The binder covers a mostly helical surface of a MarR family transcriptional regulator from Sebaldella, where exposed hydrophobic side chains lie among polar residues and short loops. The starting design is a helical minibinder of 64 residues. All structures and outcomes here are computed predictions, and no affinity has been measured.

Target sequence, possibly one domain of the protein: MKLADIIEILSKRFLNYKIHELEKYNAENINVNFFQYIDVIGDMESPTYGELAQKLNLSKPAITAIVNKLIKQNLVYKEQSMTDKRTFYIKLTKNGLKIFNSCRLAHNDLEKYIAEKLTEEEYKQLVHLLCLVIE

Starting binder: SREKARAATARARTLHQAIERSGKLSKKDKLKAKMELHQALRAELQRLGLTDDEIFPIADSIFN

This is the structural model for those sequences.
Amino acid sequence: MKLADIIEILSKRFLNYKIHELEKYNAENINVNFFQYIDVIGDMESPTYGELAQKLNLSKPAITAIVNKLIKQNLVYKEQSMTDKRTFYIKLTKNGLKIFNSCRLAHNDLEKYIAEKLTEEEYKQLVHLLCLVIE
Amino acid sequence: SREKARAATARARTLHQAIERSGKLSKKDKLKAKMELHQALRAELQRLGLTDDEIFPIADSIFN
Repeated sequence: MKLADIIEILSKRFLNYKIHELEKYNAENINVNFFQYIDVIGDMESPTYGELAQKLNLSKPAITAIVNKLIKQNLVYKEQSMTDKRTFYIKLTKNGLKIFNSCRLAHNDLEKYIAEKLTEEEYKQLVHLLCLVIE
Repeated sequence: SREKARAATARARTLHQAIERSGKLSKKDKLKAKMELHQALRAELQRLGLTDDEIFPIADSIFN
């Protein structure tokens, strides 16, 4: 079995965990294109437009379009900085937080699945090796 | 190439419509199929050399 086959199997398992968690929050009607943006926004903890654009490798007009669609779907809101009127923070609504939490739970489910198969030392070594690959 | 990207987009749009109109798939199965299709489309467009700025509107037009 090649590494690419293993990655594909793990990716499909991760997707199934995401679906399981999202089902709990009746998120079936949300545009699937938005899940990645919600996950990143939540992980960055209230990023600015510029920070989000840099993280996602998107232009500022593209980020503006994305954020406007997320606001329309009641998944995020923007909050003006009290100290710099040109700065806006992008924050999750309660609905956006439900989506974010579902994504985080799916990450934890996958991590537990892997960790249960390995000793603590094997898990630490796996993480170390994977960190070398993604750098 | 642009021709391969257009073909991938057209296939994805057709599959998305089939998923949405299916009378056989549950809501859960439709969500799973749409997420798989979205991931596959993005991966193909990236491999064809499209930037994330080019991919976003394509995906948005299909999965809106």

Binder helix 2 lays L31 and M35 against the target patch around I19 and F35. On helix 3, D52 and D53 meet the target loop at L58, while F56 and D60 reach the target helix carrying K69. Each candidate is made from, and compared with, the template, meaning the best design so far.

## Candidate 1: K34I/N64H

With K34I/N64H, the modelled interface deteriorates. In the template, binder K34 only grazes target E28 and V32, and binder N64 only grazes target N31. The candidate cannot be placed reliably on the target, so there are no new contacts to read, and neither replacement can be blamed alone. The starting design remains the template.

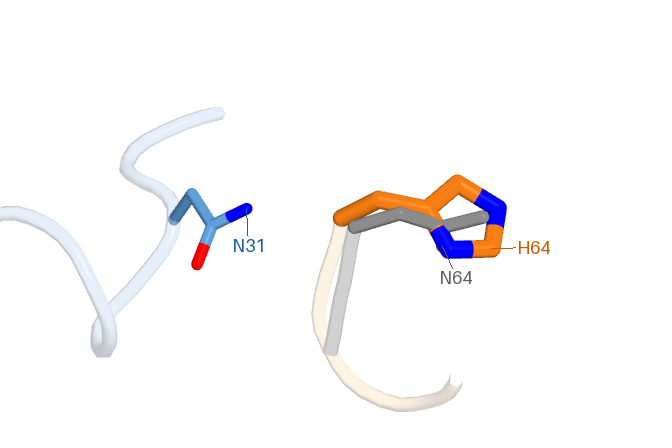
N64H is shown with the old side chain in gray, the new one in orange and target N31 in blue. Dashes in these pictures mark polar contacts in a single prediction; a bond that most other predictions lack is treated as absent in the text.

## Candidate 2: D52I

The predicted effect of D52I is negative. Binder D52 rests against target L58, a neighbour that might seem to suit isoleucine, yet the candidate has no dependable binding geometry. The position may need a small polar side chain, and the aspartate is kept.

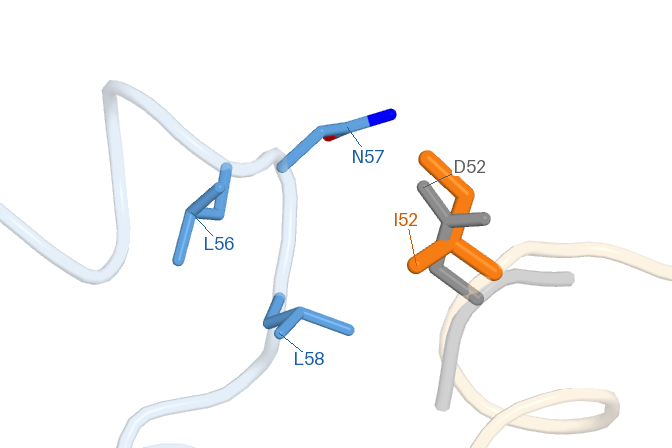
D52I is shown beside target L56, N57 and L58.

## Candidate 3: E36Q

E36Q leaves predicted binding about the same. Glutamine lies against target L15 as glutamate does, suggesting that this contact needs no charge. Elsewhere, binder L31 picks up target L22, while binder K28 loses its salt bridge to target E23. The replacement is not carried forward.

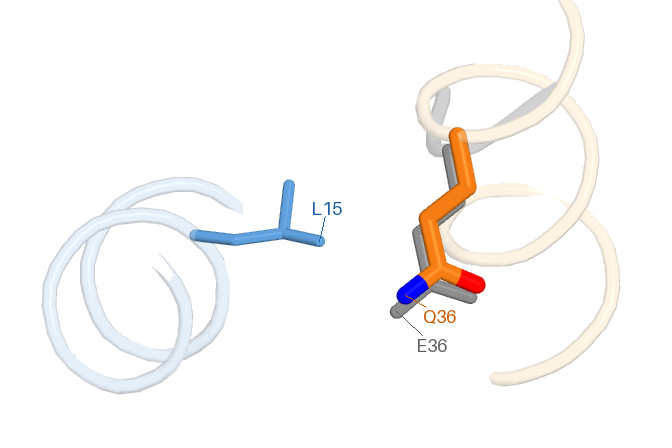
E36Q is drawn with target L15.

## Candidate 4: D52R

The D52R candidate is predicted to bind more weakly. A long, positive side chain replaces the short, negative one beside target L58, and no trustworthy arrangement of the complex emerges. Either length or charge could be responsible. The template is unchanged.

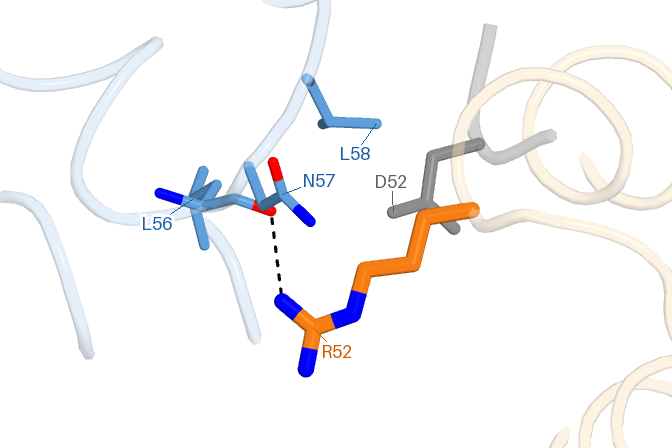
D52R appears with target L56, N57 and L58.

## Candidate 5: F56W

With F56W, the modelled interface improves greatly. Phenylalanine touches target Y37, I66 and K69, whereas tryptophan keeps I66 and shifts onto A62 and A65. Alanines leave room on a helix surface, and the broader indole ring plausibly covers this shallow hydrophobic area better. This candidate becomes the template.

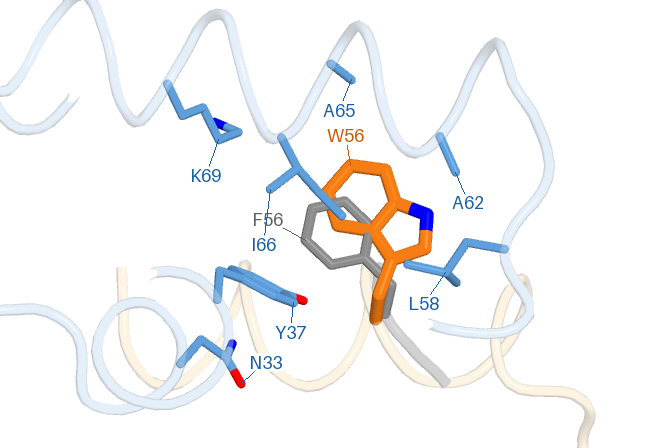
F56W is shown among target Y37, A62, A65, I66 and K69.

## Candidate 6: L31E/D53N

L31E/D53N has a strongly negative predicted effect. In the template, binder L31 contacts target I19 and E28, while binder D53 lies against target L58 and hydrogen bonds to the backbone and side chain of S59. The candidate's placement is uncertain. A new charge on a largely hydrophobic patch could be costly, as could weaker bonds to S59, but the pair does not separate these causes. Both replacements are dropped.

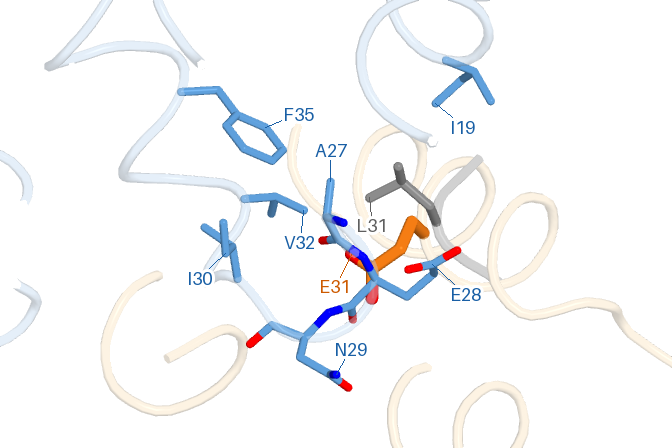
L31E, with the candidate laid onto the template's pose, is shown near target I19, E28, V32 and F35.

## Candidate 7: R42Y/D52N

The R42Y/D52N candidate is predicted to bind more tightly. Binder R42 hardly reaches target Q36, but Y42 hydrogen bonds to it. Binder N52 stays against target L58 and trades the hydrogen bond that D52 makes to target N57 in this template for one to the backbone of L56. Unlike aspartate, asparagine can donate to a backbone carbonyl, which may suit this site. Binder W56 also gains contact with target K69. The credit cannot be divided, and both replacements enter the template.

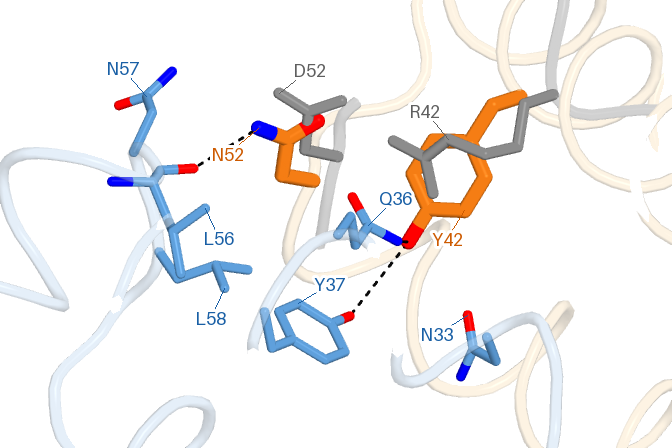
R42Y and D52N are drawn with target N33, Q36, Y37, L56, N57 and L58.

## Candidate 8: L31F

For L31F, the predicted effect is positive. Leucine here touches target I19, L22, E28 and F35; phenylalanine keeps these and adds E23, A27 and V32, apparently filling the hollow between them more completely. Nearby, binder K28 moves from target I19 to E23, and binder Q39 meets target L15. Binder K32 gives up L15 and a hydrogen bond to target N16. F31 is carried forward.

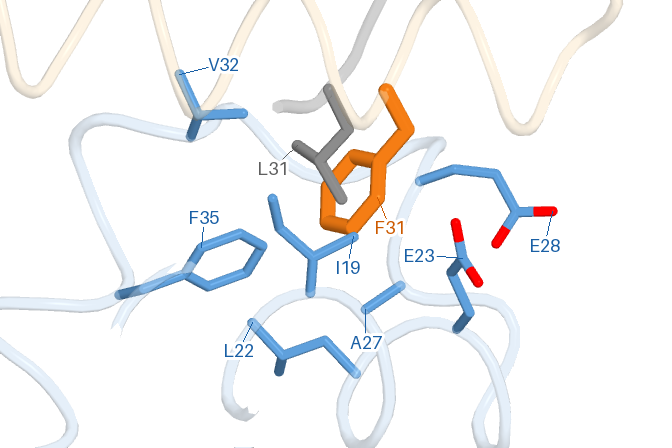
L31F is shown among target I19, L22, E23, A27, E28, V32 and F35.

## Candidate 9: K32W

The modelled interface deteriorates sharply with K32W. Lysine rests on target I19, and tryptophan extends this to L15 and N16, while binder F31 loses touch with target E23. The bulky ring may disturb the seating of its neighbour, though the contacts do not fully explain so large a loss. The template keeps K32.

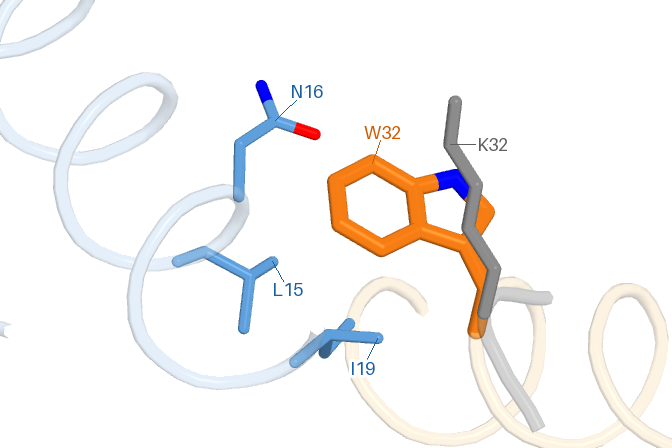
K32W appears beside target L15, N16 and I19.

## Candidate 10: K32W/Y42L

With K32W/Y42L, the design is predicted to bind much more weakly. Binder W32 lies on target L15 and I19, and L42 cannot make tyrosine's hydrogen bond to target Q36. Binder F31, M35 and E36 lose target E23, I19 and L15, respectively, although binder N64 gains a hydrogen bond to target N31. Since K32W is already very unfavorable alone, the cost of Y42L is unclear. Neither is kept.

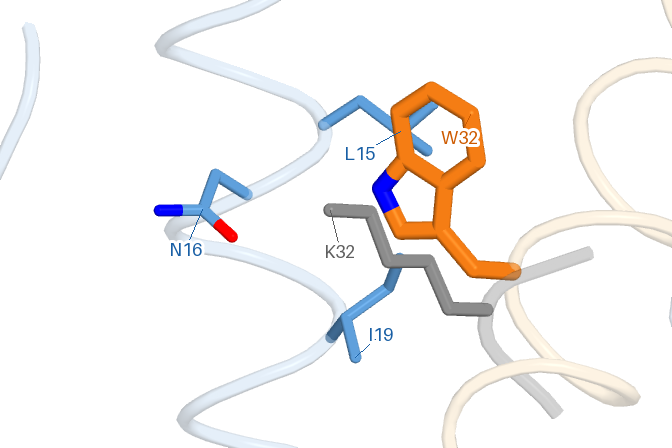
The K32W replacement of this pair is drawn with target L15, N16 and I19.

## Candidate 11: F31Y

The predicted effect of F31Y is strongly negative. Tyrosine keeps target E28 and V32 and reaches I30, hydrogen bonding to its backbone, but leaves I19, L22, E23, A27 and F35. The hydroxyl's need for a polar partner probably draws the ring out of its hydrophobic seat. Binder Q39 also loses target L15, and new polar links from binder K28, K32 and N64 to target E23, N16 and N31 do not compensate. F31 stays.

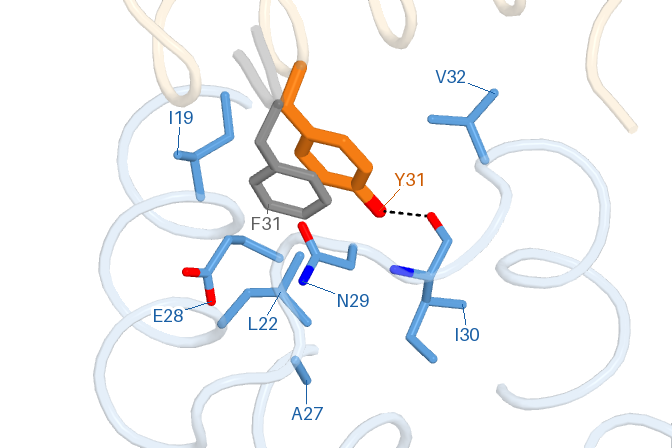
F31Y is shown with target I19, L22, E28, I30 and V32.

## Candidate 12: D53R

D53R makes the modelled interface deteriorate severely. Binder D53 sits against target L58 and hydrogen bonds to both the backbone and side chain of S59; with arginine, the complex has no reliable arrangement. A short hydrogen bond acceptor seems well matched to this loop, and a long, positive donor is unlikely to take over its role. The template retains D53.

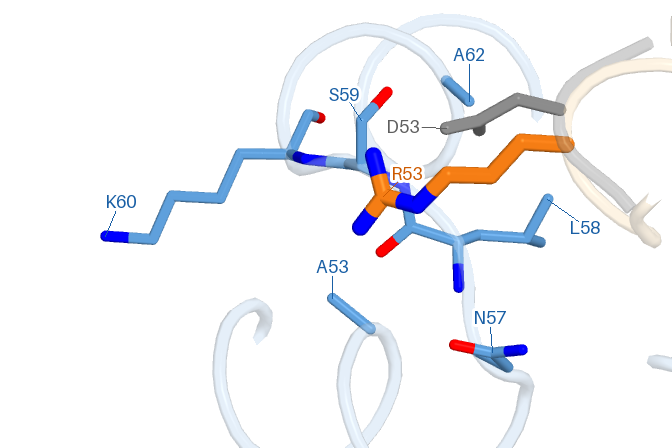
D53R, with the candidate laid onto the template's pose, is shown near target L58, S59, K60 and A62.

## Candidate 13: K28A

K28A is essentially neutral in the prediction. Lysine leans on target E23, while alanine scarcely reaches it. That contact appears to contribute little, consistent with candidate 3, where the salt bridge between these residues disappears without a net cost. The template stays as it is.

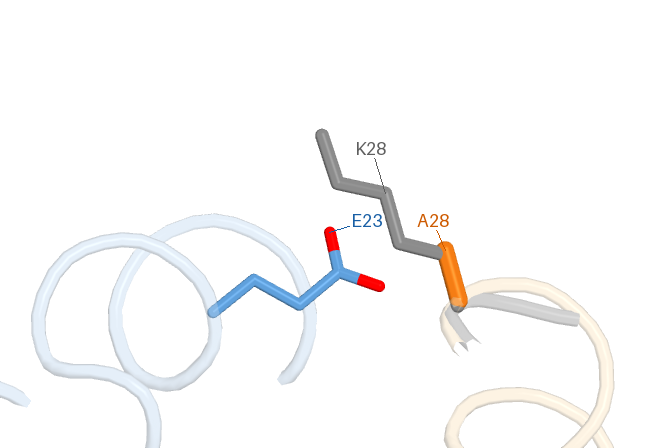
K28A is drawn opposite target E23.

## Candidate 14: W56F

The W56F candidate is predicted to bind far more weakly. The smaller ring keeps target I66 and returns to Y37, leaving A62 and A65. This mirrors candidate 5 and supports the inference that covering those alanines matters, even after the intervening replacements. W56 is retained.

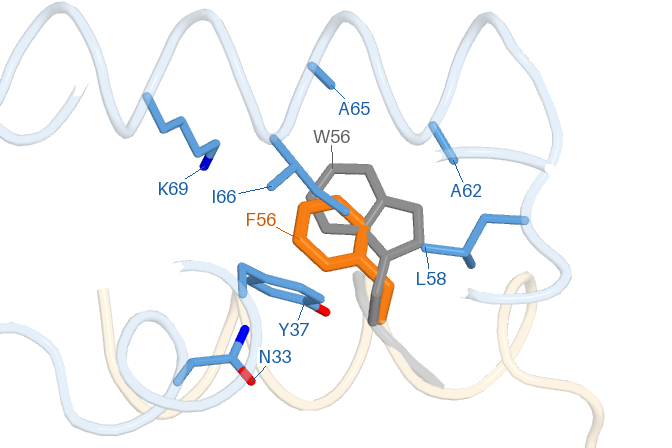
W56F is shown among target Y37, A62, A65, I66 and K69.

## Candidate 15: Q39N

Q39N has a large negative predicted effect. Asparagine offers the same amide on a chain shorter by a methylene, and both residues touch target L15, so the contacts do not explain the result. Asparagine's lower tendency to form helices is one possible cause. Q39 remains in the template.

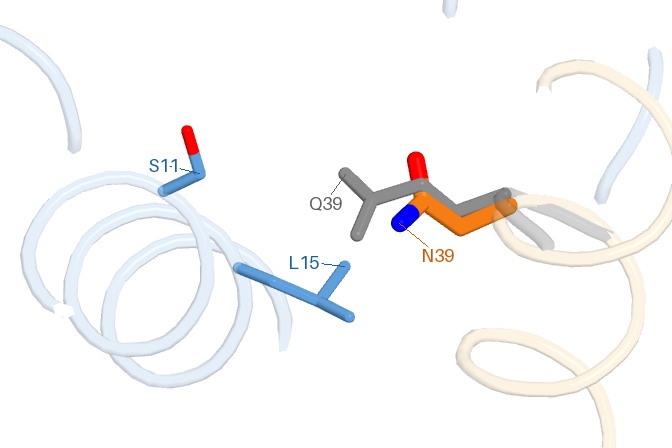
Q39N appears with target S11 and L15.

## Candidate 16: K34Q

With K34Q, the modelled interface deteriorates markedly. Lysine just brushes target E28 and V32, whereas glutamine settles against V32, so lost packing is no explanation. A positive charge near target E28 may help at a distance. That would also fit candidate 1, though K34I is not isolated there. The lysine is kept.

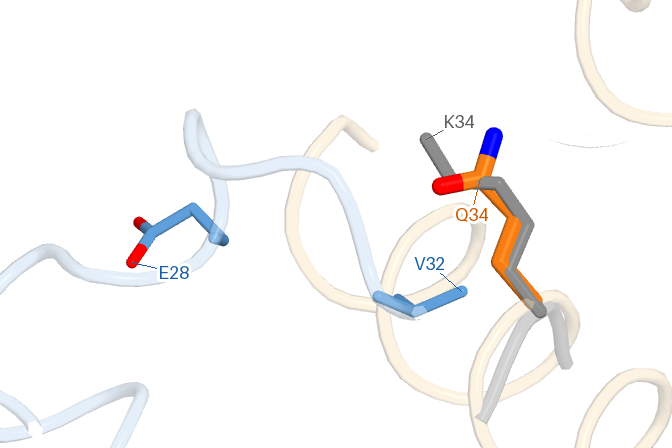
K34Q is shown beside target E28 and V32.

## Candidate 17: N52I

N52I yields a design predicted to bind much more weakly. Isoleucine still touches target L58 but loses the hydrogen bond to the L56 backbone, and neighbouring binder D53 loses its bond to the side chain of target S59. Together with D52I and D52R, this suggests that position 52 needs a compact polar residue. The replacement is discarded.

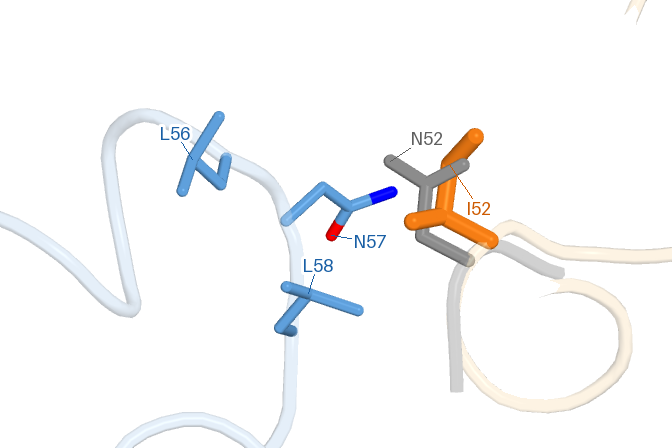
N52I is drawn with target L56, N57 and L58.

## The final design

The best design overall is candidate 8, carrying L31F/R42Y/D52N/F56W. It is predicted to bind far more tightly than the start, and its interface is modelled with confidence.

Final binder: SREKARAATARARTLHQAIERSGKLSKKDKFKAKMELHQALYAELQRLGLTNDEIWPIADSIFN

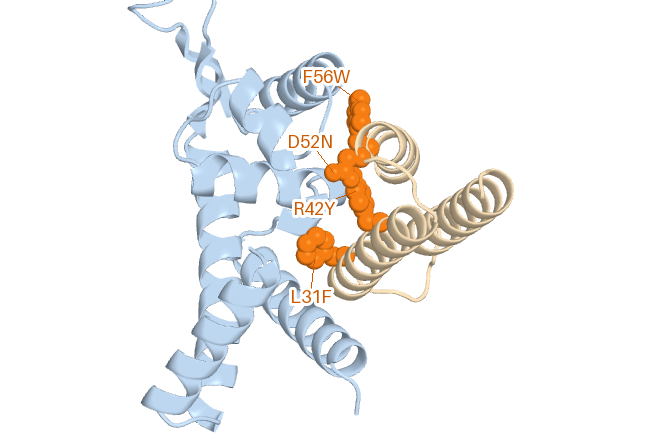
The whole final complex is shown with the target in pale blue, the binder in pale orange and the side chains that differ from the start as orange spheres.

## What this target wants

The predictions favor an aromatic anchor on each contacting helix. Phenylalanine at binder position 31 sits with M35 on the target patch around I19, V32 and F35. Tryptophan at position 56 covers target A62, A65 and I66 and gives the clearest predicted gain.

Beside the target loop at L58, they favor short polar side chains: aspartate at binder position 53 for target S59, and asparagine at 52 for the target L56 backbone. Binder Y42 adds a hydrogen bond to target Q36, although its benefit is seen only together with N52. Binder H38, D60 and F63 keep polar links to target N33, K69 and N31 but, like M35, are never varied.

Binder K28A and E36Q are tolerated, while K34 and Q39 are best kept despite their modest contacts. The predictions disfavor tyrosine at 31, tryptophan at 32, isoleucine or arginine at 52, arginine at 53 and a return to phenylalanine at 56. They favor added contacts that leave the aromatic anchors seated and the hydrogen bonds to target S59 intact.